# Shaping an antibody interface with a DUF2790 protein

The starting design is an antibody Fv that sits against a DUF2790 domain-containing protein from Burkholderiales, mainly through its light chain.

Target sequence: MKPIHCLPALLFLASTLAFSGQIKSKDEAIKLAIDAIHKYHLTTLKDECGVADVIEKPSYFEIIVRELHTKNCGGTPETGPRLFNVRVRKHDGQLTSDVYDGTNYKRVDHQLVPAR

Starting design: VH: EVQLVESGGGLVQPGGSLRLSCAASGFTFSDSYMNWVRQAPGKGLEWVGEIRNKAKGYTTHYAESVKGRFTISRDDSKNSLYLQMNSLKTEDTAVYYCARDSNYSGSSSYDDYYEAPWGQGTTVTVSS VL: DIVMTQTPLSLSVTPGQPASISCKSSQSFYTLKPGPYINWVLQKPGQSPQRLIYEASNRDSGVPDRFSGSGSGTDFTLKISRVEAEDVGVYYCMQDGYYYTFGQGTKLEIK

Modelled complex:
Amino acid sequence: MKPIHCLPALLFLASTLAFSGQIKSKDEAIKLAIDAIHKYHLTTLKDECGVADVIEKPSYFEIIVRELHTKNCGGTPETGPRLFNVRVRKHDGQLTSDVYDGTNYKRVDHQLVPAR
Amino acid sequence: EVQLVESGGGLVQPGGSLRLSCAASGFTFSDSYMNWVRQAPGKGLEWVGEIRNKAKGYTTHYAESVKGRFTISRDDSKNSLYLQMNSLKTEDTAVYYCARDSNYSGSSSYDDYYEAPWGQGTTVTVSS
Amino acid sequence: DIVMTQTPLSLSVTPGQPASISCKSSQSFYTLKPGPYINWVLQKPGQSPQRLIYEASNRDSGVPDRFSGSGSGTDFTLKISRVEAEDVGVYYCMQDGYYYTFGQGTKLEIK
């Protein structure tokens, strides 16, 4: 009998989806999005120079990632350009983002090259 | 040791002028952004304004309550910060503190060099 | 306009008991790391202000480990695990990402 090579990967995927239950709050959604931004390197922006705003939609939370133009980060203080969005599905926490092409929402758990 | 010492406070009539000084030591003053903060008697802390360093053109920014009446300046050769206060009002009565900006220090590793002390304050009283 | 709102505004604590102070920001600081611009400042009776916590959770040099800061986004907390008599004073949260904005202050007293 051969060991099942997928068993550790299934347990790992189940662990990474440990929040597969409903996502009920903006704070939970933002935390998941930020964790994914770091895990998948969705931006080169310094962490203190990016901000995430959240809008609740009927079936998902929309996380809008913007530049934060503090004195440490430069730029015009009255502007905060949008970089990309992350959508957190309420039912199971699935993450999608338009970061890869600026238009289409793709699952974040794929290893794709993000836009700058 | 990082130190900030304010001076120049006193009693002045409404409409008068006063110049505060802040002597700095123990850090690279010329690289730092500097702030003035005040506290009216029995009240909380209120930001007055900032001045940035030479690399940022010595730009200044002010709270709306003092804009047009107060001017912040610095002399990097003397490690000194100044607050020129004109057209003083009774509402300007406060203890005035200078403070090193904690977000910008210019030269050191984050954990070892990042000190943001406050001075002892100097008292300005504006009354007739 | 960033408004920092503290609760409670006054706190009376028996020595040795814990204390907790909340700070809420009117603007989201859900930065891609916790609280890079959030500080806590203590003003003891008759003294100048002194910074206790920077970047929401980092203690300044010489600050006892019974003080801890936490939070992200709009919600930040200062905790004192065991209040001592020397801890009396007014605690301010503040943001320094732009200019300075202070909370109203929380007066801590020993009962």
């Amino acid at each position: 009998m051969k060991p099942i090579h997928c068993l550790p990967a299934l347990l790992f995927l189940a662990s990474t989806l440990a929040f597969s239950g409903q996502i009920k709050s903006k704070d939970e959604a933002i935390k998941l999005a930020i964790d994914a931004i770091h895990k998948y390197h969705l931006t080169t922006l310094k962490d203190e120079c990016g901000v995430a705003d959240v809008i609740e939609k009927p079936s998902y939370f929309e996380i809008i990632v913007r530049e934060l133009h503090t004195k440490n980060c430069g730029g015009t203080p009255e502007t905060g350009p949008r970089l990309f969005n992350v959508r957190v599905r309420k039912h199971d926490g699935q993450l999608t983002s338009d970061v890869y092409d600026g238009t289409n929402y793709k699952r974040v758990d794929h290893q794709l090259v993000p836009a700058r | 040791e990082v130190q900030l010492v304010e001076s120049g406070g006193g009693l002045v009539q409404p409409g008068g002028s006063l110049r505060l000084s802040c002597a700095a030591s123990g850090f690279t003053f010329s690289d730092s952004y500097m702030n003035w903060v005040r506290q009216a008697p029995g009240k909380g802390l209120e930001w007055v304004g900032e001045i940035r360093n030479k690399a940022k053109g010595y730009t200044t920014h002010y709270a709306e309550s003092v804009k047009g009446r107060f001017t912040i300046s610095r002399d990097d050769s003397k490690n000194s910060l100044y607050l020129q206060m004109n057209s003083l009002k009774t509402e300007d009565t406060a203890v005035y503190y200078c403070a090193r900006d904690s977000n910008y220090s210019g030269s050191s590793s984050y954990d070892d060099y990042y000190e943001a002390p406050w001075g002892q304050g100097t008292t300005v009283t504006v009354s007739s | 306009d960033i408004v920092m709102t503290q609760t409670p505004l006054s706190l009376s604590v028996t020595p040795g008991q814990p204390a907790s102070i909340s700070c809420k920001s009117s603007q989201s600081f859900y930065t891609l790391k916790p609280g890079p611009y959030i500080n806590w400042v203590l003003q003891k009776p008759g003294q100048s202000p002194q910074r206790l916590i920077y970047e929401a959770s980092n203690r300044d040099s010489g600050v006892p480990d019974r003080f801890s800061g936490s939070g992200s986004g709009t919600d930040f907390t200062l905790k004192i695990s065991r209040v001592e008599a020397e801890d009396v004073g007014v605690y301010y949260c503040m943001q320094d990402g732009y200019y300075y904005t202070f909370g109203q202050g929380t007066k801590l007293e020993i009962k």

All structures here are modelled, and every effect on binding is a computed judgement of the interface, not a measurement. Binder residues carry H: (heavy chain) or L: (light chain), while target residues have no prefix. Numbering is sequential along each chain, not a standard antibody scheme.

In CDR-L1, L:Y30 and L:L32 rest against I30 and I37 respectively, and their backbones hydrogen-bond to the target backbone at D47, G50 and A52. L:Y37 spans E48 and T70. Nearby, the target's K71 forms salt bridges with H:E50 and H:D101, lies against H:Y33 and shares a backbone hydrogen bond with L:G97.

## Trial 1

Q: Does H:Y33->W + L:L32->H improve or worsen binding to the target?

A: It is predicted to worsen it. H:Y33 in CDR-H1 originally flanks K71, while L:L32 nestles against I37, D47 and G50. The variant has no reliable pose. A bulkier ring may crowd K71, or polar histidine may suit I37 less well than leucine, but the effects cannot be separated. The starting design stays.

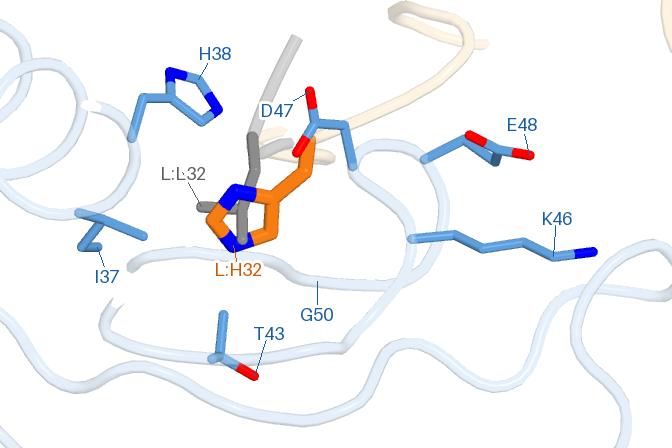
L:L32->H is overlaid on the earlier pose, with the old side chain gray, the new one orange, and target residues including I37, H38, D47 and G50 blue. Only one of the repeated predictions is pictured each time, with dashes for its possible hydrogen bonds; the text counts only contacts that most of the models share.

## Trial 2

Q: Does L:Y37->Q weaken or strengthen the association?

A: It weakens the modelled association. Tyrosine lies against E48 and T70, hydrogen-bonding to T70 and the E48 backbone. The variant cannot be placed with confidence, but glutamine plausibly lacks the reach and broad ring face for both jobs. Tyrosine stays.

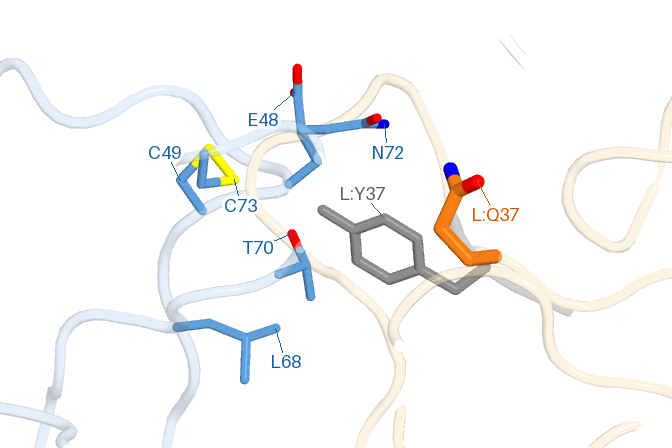
L:Y37->Q is overlaid on the earlier pose near E48, L68 and T70.

## Trial 3

Q: Would H:N103->H + L:S28->I be preferred over the best design so far?

A: No, the starting design is expected to bind better and is kept. H:N103 in CDR-H3 hydrogen-bonds to N72, and L:S28 in CDR-L1 only grazes V51, A52 and D53. Both replacements add bulk, but without a dependable pose neither can be singled out.

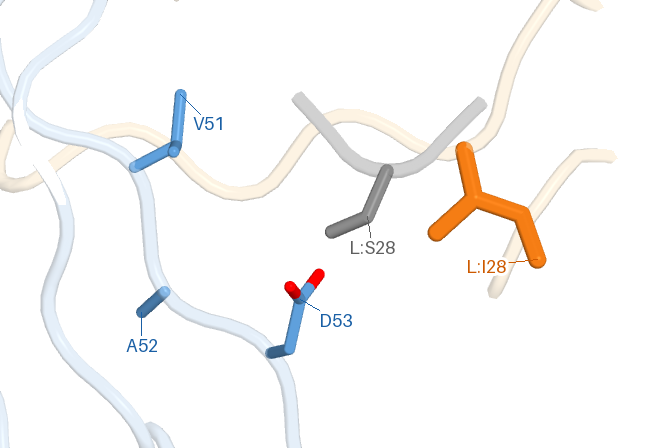
L:S28->I is shown beside V51, A52 and D53.

## Trial 4

Q: What binding outcome is expected for L:Y98->W relative to the best design so far?

A: Predicted binding improves. In CDR-L3, tyrosine rests only on T70. Tryptophan covers L68, H69 and T70, hydrogen-bonds to the H69 backbone, and uses its own backbone to bond with K71. L:Y37 also gains contact with L68. The larger ring, with its NH donor, seems well matched to a loop offering both packing surface and backbone partners. The substitution is carried forward.

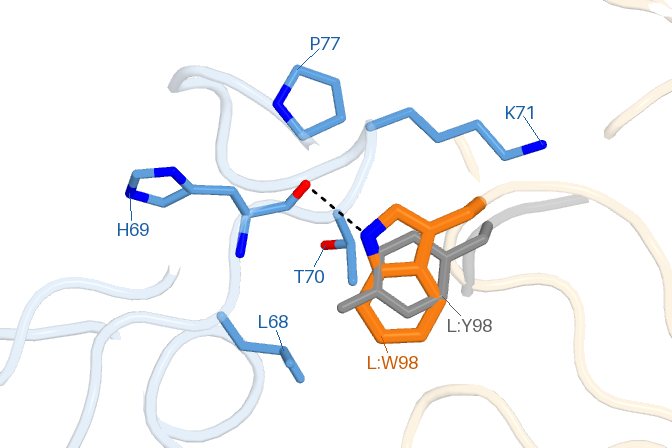
L:Y98->W is shown with L68, H69, T70 and K71.

## Trial 5

Q: Is binding improved or worsened by H:N103->Q + L:K33->R?

A: It is improved, according to the prediction. In this comparison H:N103 and H:Q103 both merely brush N72. In CDR-L1, L:R33 keeps lysine's contact with D47 and adds a salt bridge to E48. Arginine's long, positively charged side chain plausibly suits this acidic patch, though neither substitution is tested alone. Both are carried forward.

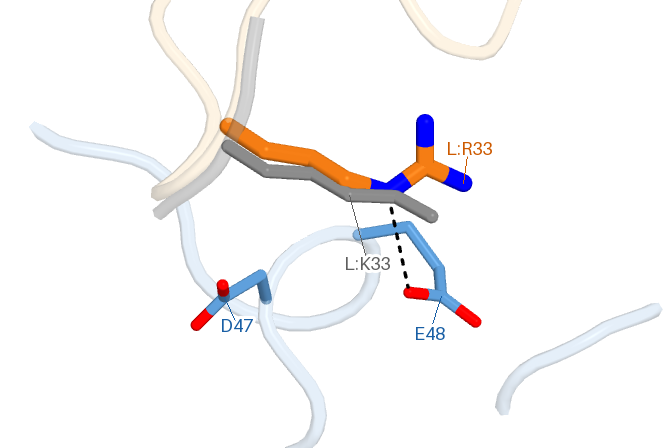
L:K33->R is shown beside D47 and E48.

## Trial 6

Q: Does L:G97->D weaken or strengthen the binder's hold on the target?

A: It greatly weakens the predicted hold. This CDR-L3 glycine pairs with K71 backbone to backbone, and the aspartate variant yields no trustworthy pose. A negative charge may be unwelcome here, but no new contacts are available to confirm that. Glycine stays.

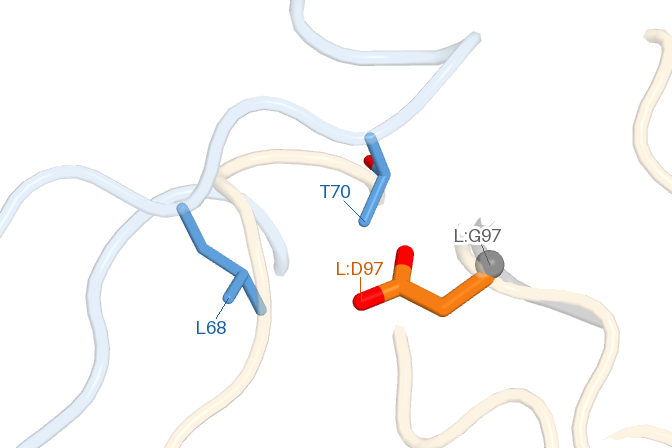
L:G97->D is overlaid on the earlier pose near L68 and T70.

## Trial 7

Q: Would L:T31->I + L:Y99->F be the better choice for engaging the target?

A: No, the best design so far is predicted to bind far better and is retained. L:T31 in CDR-L1 leans on E48, while L:Y99 in CDR-L3 has no consistent target contact. The variant's placement is uncertain. Each substitution removes a hydroxyl that might support its loop, but the contacts do not identify a cause.

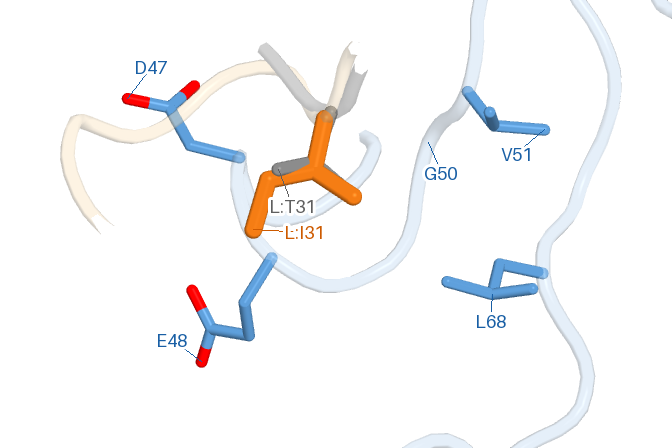
L:T31->I is shown with D47, E48, G50, V51 and L68.

## Trial 8

Q: How is L:G97->Q expected to compare with the best design so far?

A: Binding is predicted to be severely impaired. Glycine's backbone bond to K71 gives way to a complex with no settled arrangement. Glutamine is neutral, so charge alone cannot explain the losses at this position. The substitution is dropped.

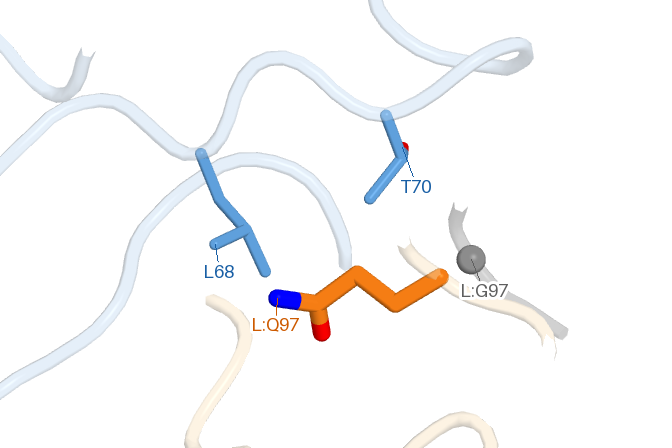
L:G97->Q is overlaid on the earlier pose beside L68 and T70.

## Trial 9

Q: Does L:G97->V improve or worsen binding?

A: It sharply worsens computed binding. Valine is compact and nonpolar, yet this variant also lacks a credible pose, leaving the fate of the K71 backbone bond unknown. The contacts offer no explanation, and glycine remains.

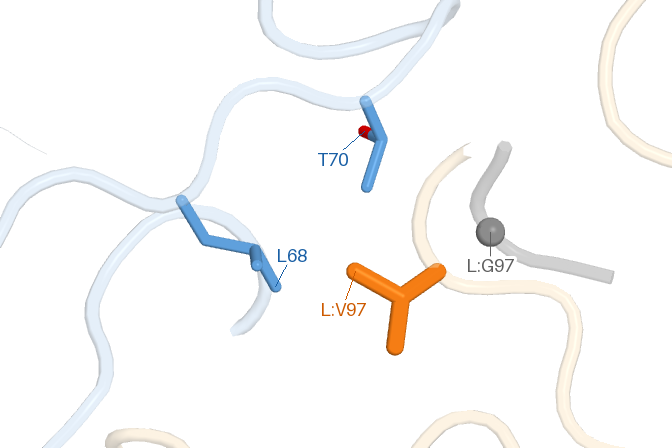
L:G97->V is shown near L68 and T70.

## Trial 10

Q: Is the association weakened or strengthened by H:Y33->R + L:S28->D?

A: It is much weaker in the model. Beforehand, H:Y33 lies against K71 and L:S28 skims V51, A52 and D53; afterwards, no pose is convincing. Arginine near K71 and aspartate near D53 could each cause like-charge repulsion, so either or both may be responsible. Neither is kept.

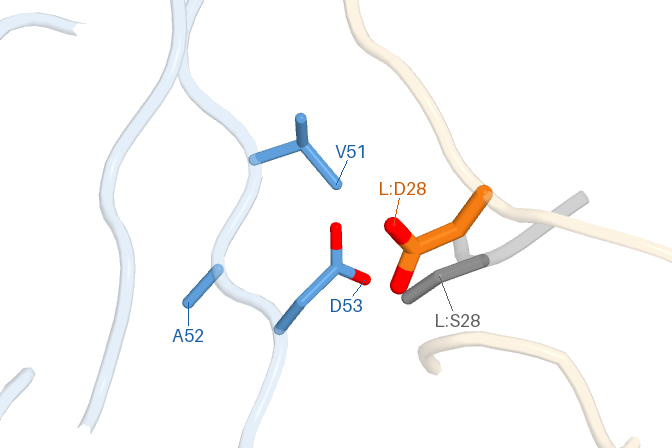
L:S28->D is overlaid on the earlier pose beside V51, A52 and D53.

## Trial 11

Q: Would H:Y33->Q + L:L32->N be preferred for engaging the target?

A: No, the best design so far has far better predicted binding and stays. Polar amides replace the ring against K71 and the leucine against I37, D47 and G50. The variant cannot be reliably positioned. Lost nonpolar packing is a reasonable inference, although each site's share is unknown.

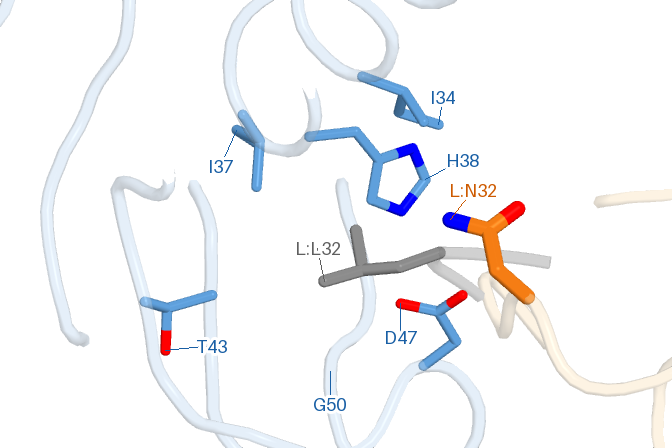
L:L32->N is overlaid on the earlier pose among I34, I37, H38, D47 and G50.

## Trial 12

Q: What is the expected effect of L:P36->A on binding?

A: The prediction is an improvement over the best design so far. Proline and alanine both rest against E48, but nearby L:R33 gains a backbone-to-backbone hydrogen bond with D47. Removing proline's ring constraint may let CDR-L1 settle more comfortably onto the target. Alanine is carried forward.

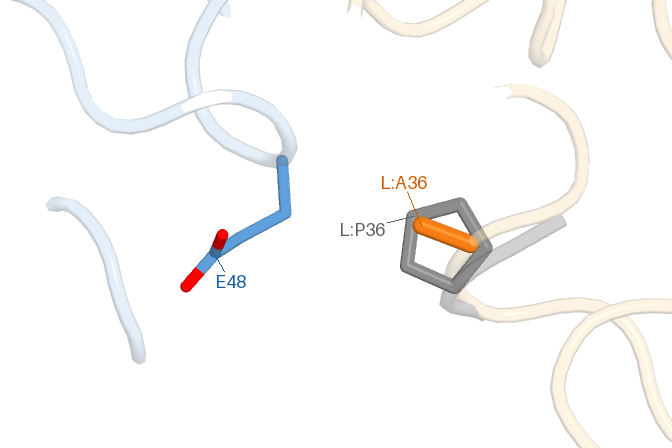
L:P36->A is shown beside E48.

## Trial 13

Q: Can you tell whether L:G97->I improves or worsens binding to the target?

A: It does neither; the predicted effect is about neutral. Isoleucine loses the K71 backbone bond and only grazes L68, T70 and K71. L:Y30 gains a hydrogen bond to D27 and packing against A52 but leaves I34, while L:T31 loses its packing against E48 and L:W98 against H69. These shifts may balance, but they do not explain why isoleucine is tolerated when the smaller valine is not. Glycine is retained.

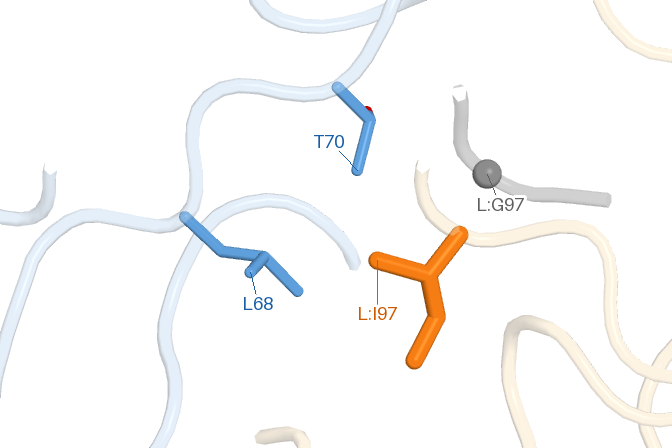
L:G97->I is shown near L68 and T70.

## Trial 14

Q: Does L:S28->R weaken or strengthen the association?

A: It weakens the computed association. Where serine hardly meets the target, arginine forms a salt bridge with D53, and L:R33 gains packing against E48. However, L:Y30 loses contact with I34, as does L:T31 with E48. The new charge pair may come at the expense of the loop's overall fit. Serine stays.

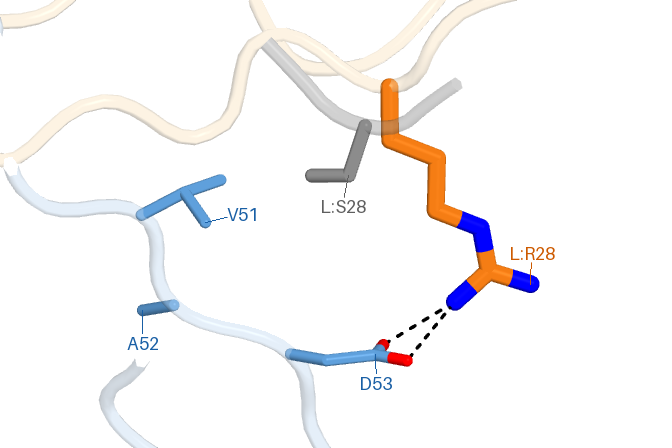
L:S28->R is shown with V51, A52 and D53.

## Trial 15

Q: Would L:D96->S be preferred over the best design so far?

A: No, neither is predicted to bind better. At this CDR-L3 position, aspartate and serine both make only marginal contact with K71, suggesting that the charge contributes little. Aspartate is kept.

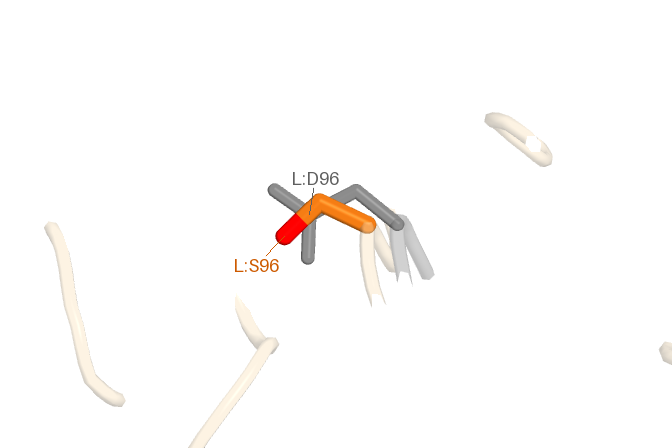
L:D96->S is shown with no target residue close enough to draw.

## The resulting design

The best design overall comes from trial 12 and carries H:N103->Q + L:K33->R + L:P36->A + L:Y98->W. It is predicted to bind far better than the start, with moderate confidence in the modelled interface.

Final design: VH: EVQLVESGGGLVQPGGSLRLSCAASGFTFSDSYMNWVRQAPGKGLEWVGEIRNKAKGYTTHYAESVKGRFTISRDDSKNSLYLQMNSLKTEDTAVYYCARDSQYSGSSSYDDYYEAPWGQGTTVTVSS VL: DIVMTQTPLSLSVTPGQPASISCKSSQSFYTLRPGAYINWVLQKPGQSPQRLIYEASNRDSGVPDRFSGSGSGTDFTLKISRVEAEDVGVYYCMQDGWYYTFGQGTKLEIK

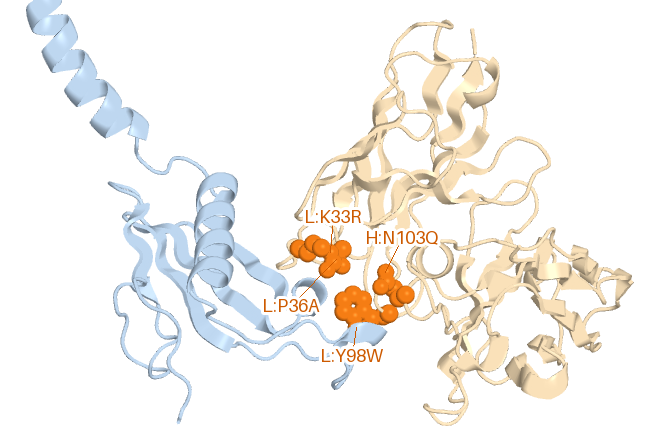
The final complex shows the target in pale blue, the binder in pale orange, and side chains that differ from the start as orange spheres.

## What this target wants from a binder

The predictions favor a CDR-L1 that combines backbone hydrogen bonds with nonpolar packing: an aromatic L:Y30 against I30 and I34, and an aliphatic L:L32 against I37. Around acidic D47 and E48, the favored design has positive L:R33, small L:T31 and L:A36, and the ring and hydroxyl of L:Y37.

Along L68 to K71, the predictions prefer the broad ring of L:W98. K71 sits among acidic H:E50 and H:D101, both untested, aromatic H:Y33 and the L:G97 backbone. Polar H:Q103 hydrogen-bonds to N72 in the final model.

The predictions discourage glutamine in place of L:Y37, arginine in place of L:S28 despite its salt bridge, and aspartate, glutamine or valine in place of L:G97, where isoleucine is tolerated without gain. Replacing H:Y33, L:T31 or L:L32 also looks risky, though that evidence comes only from paired substitutions.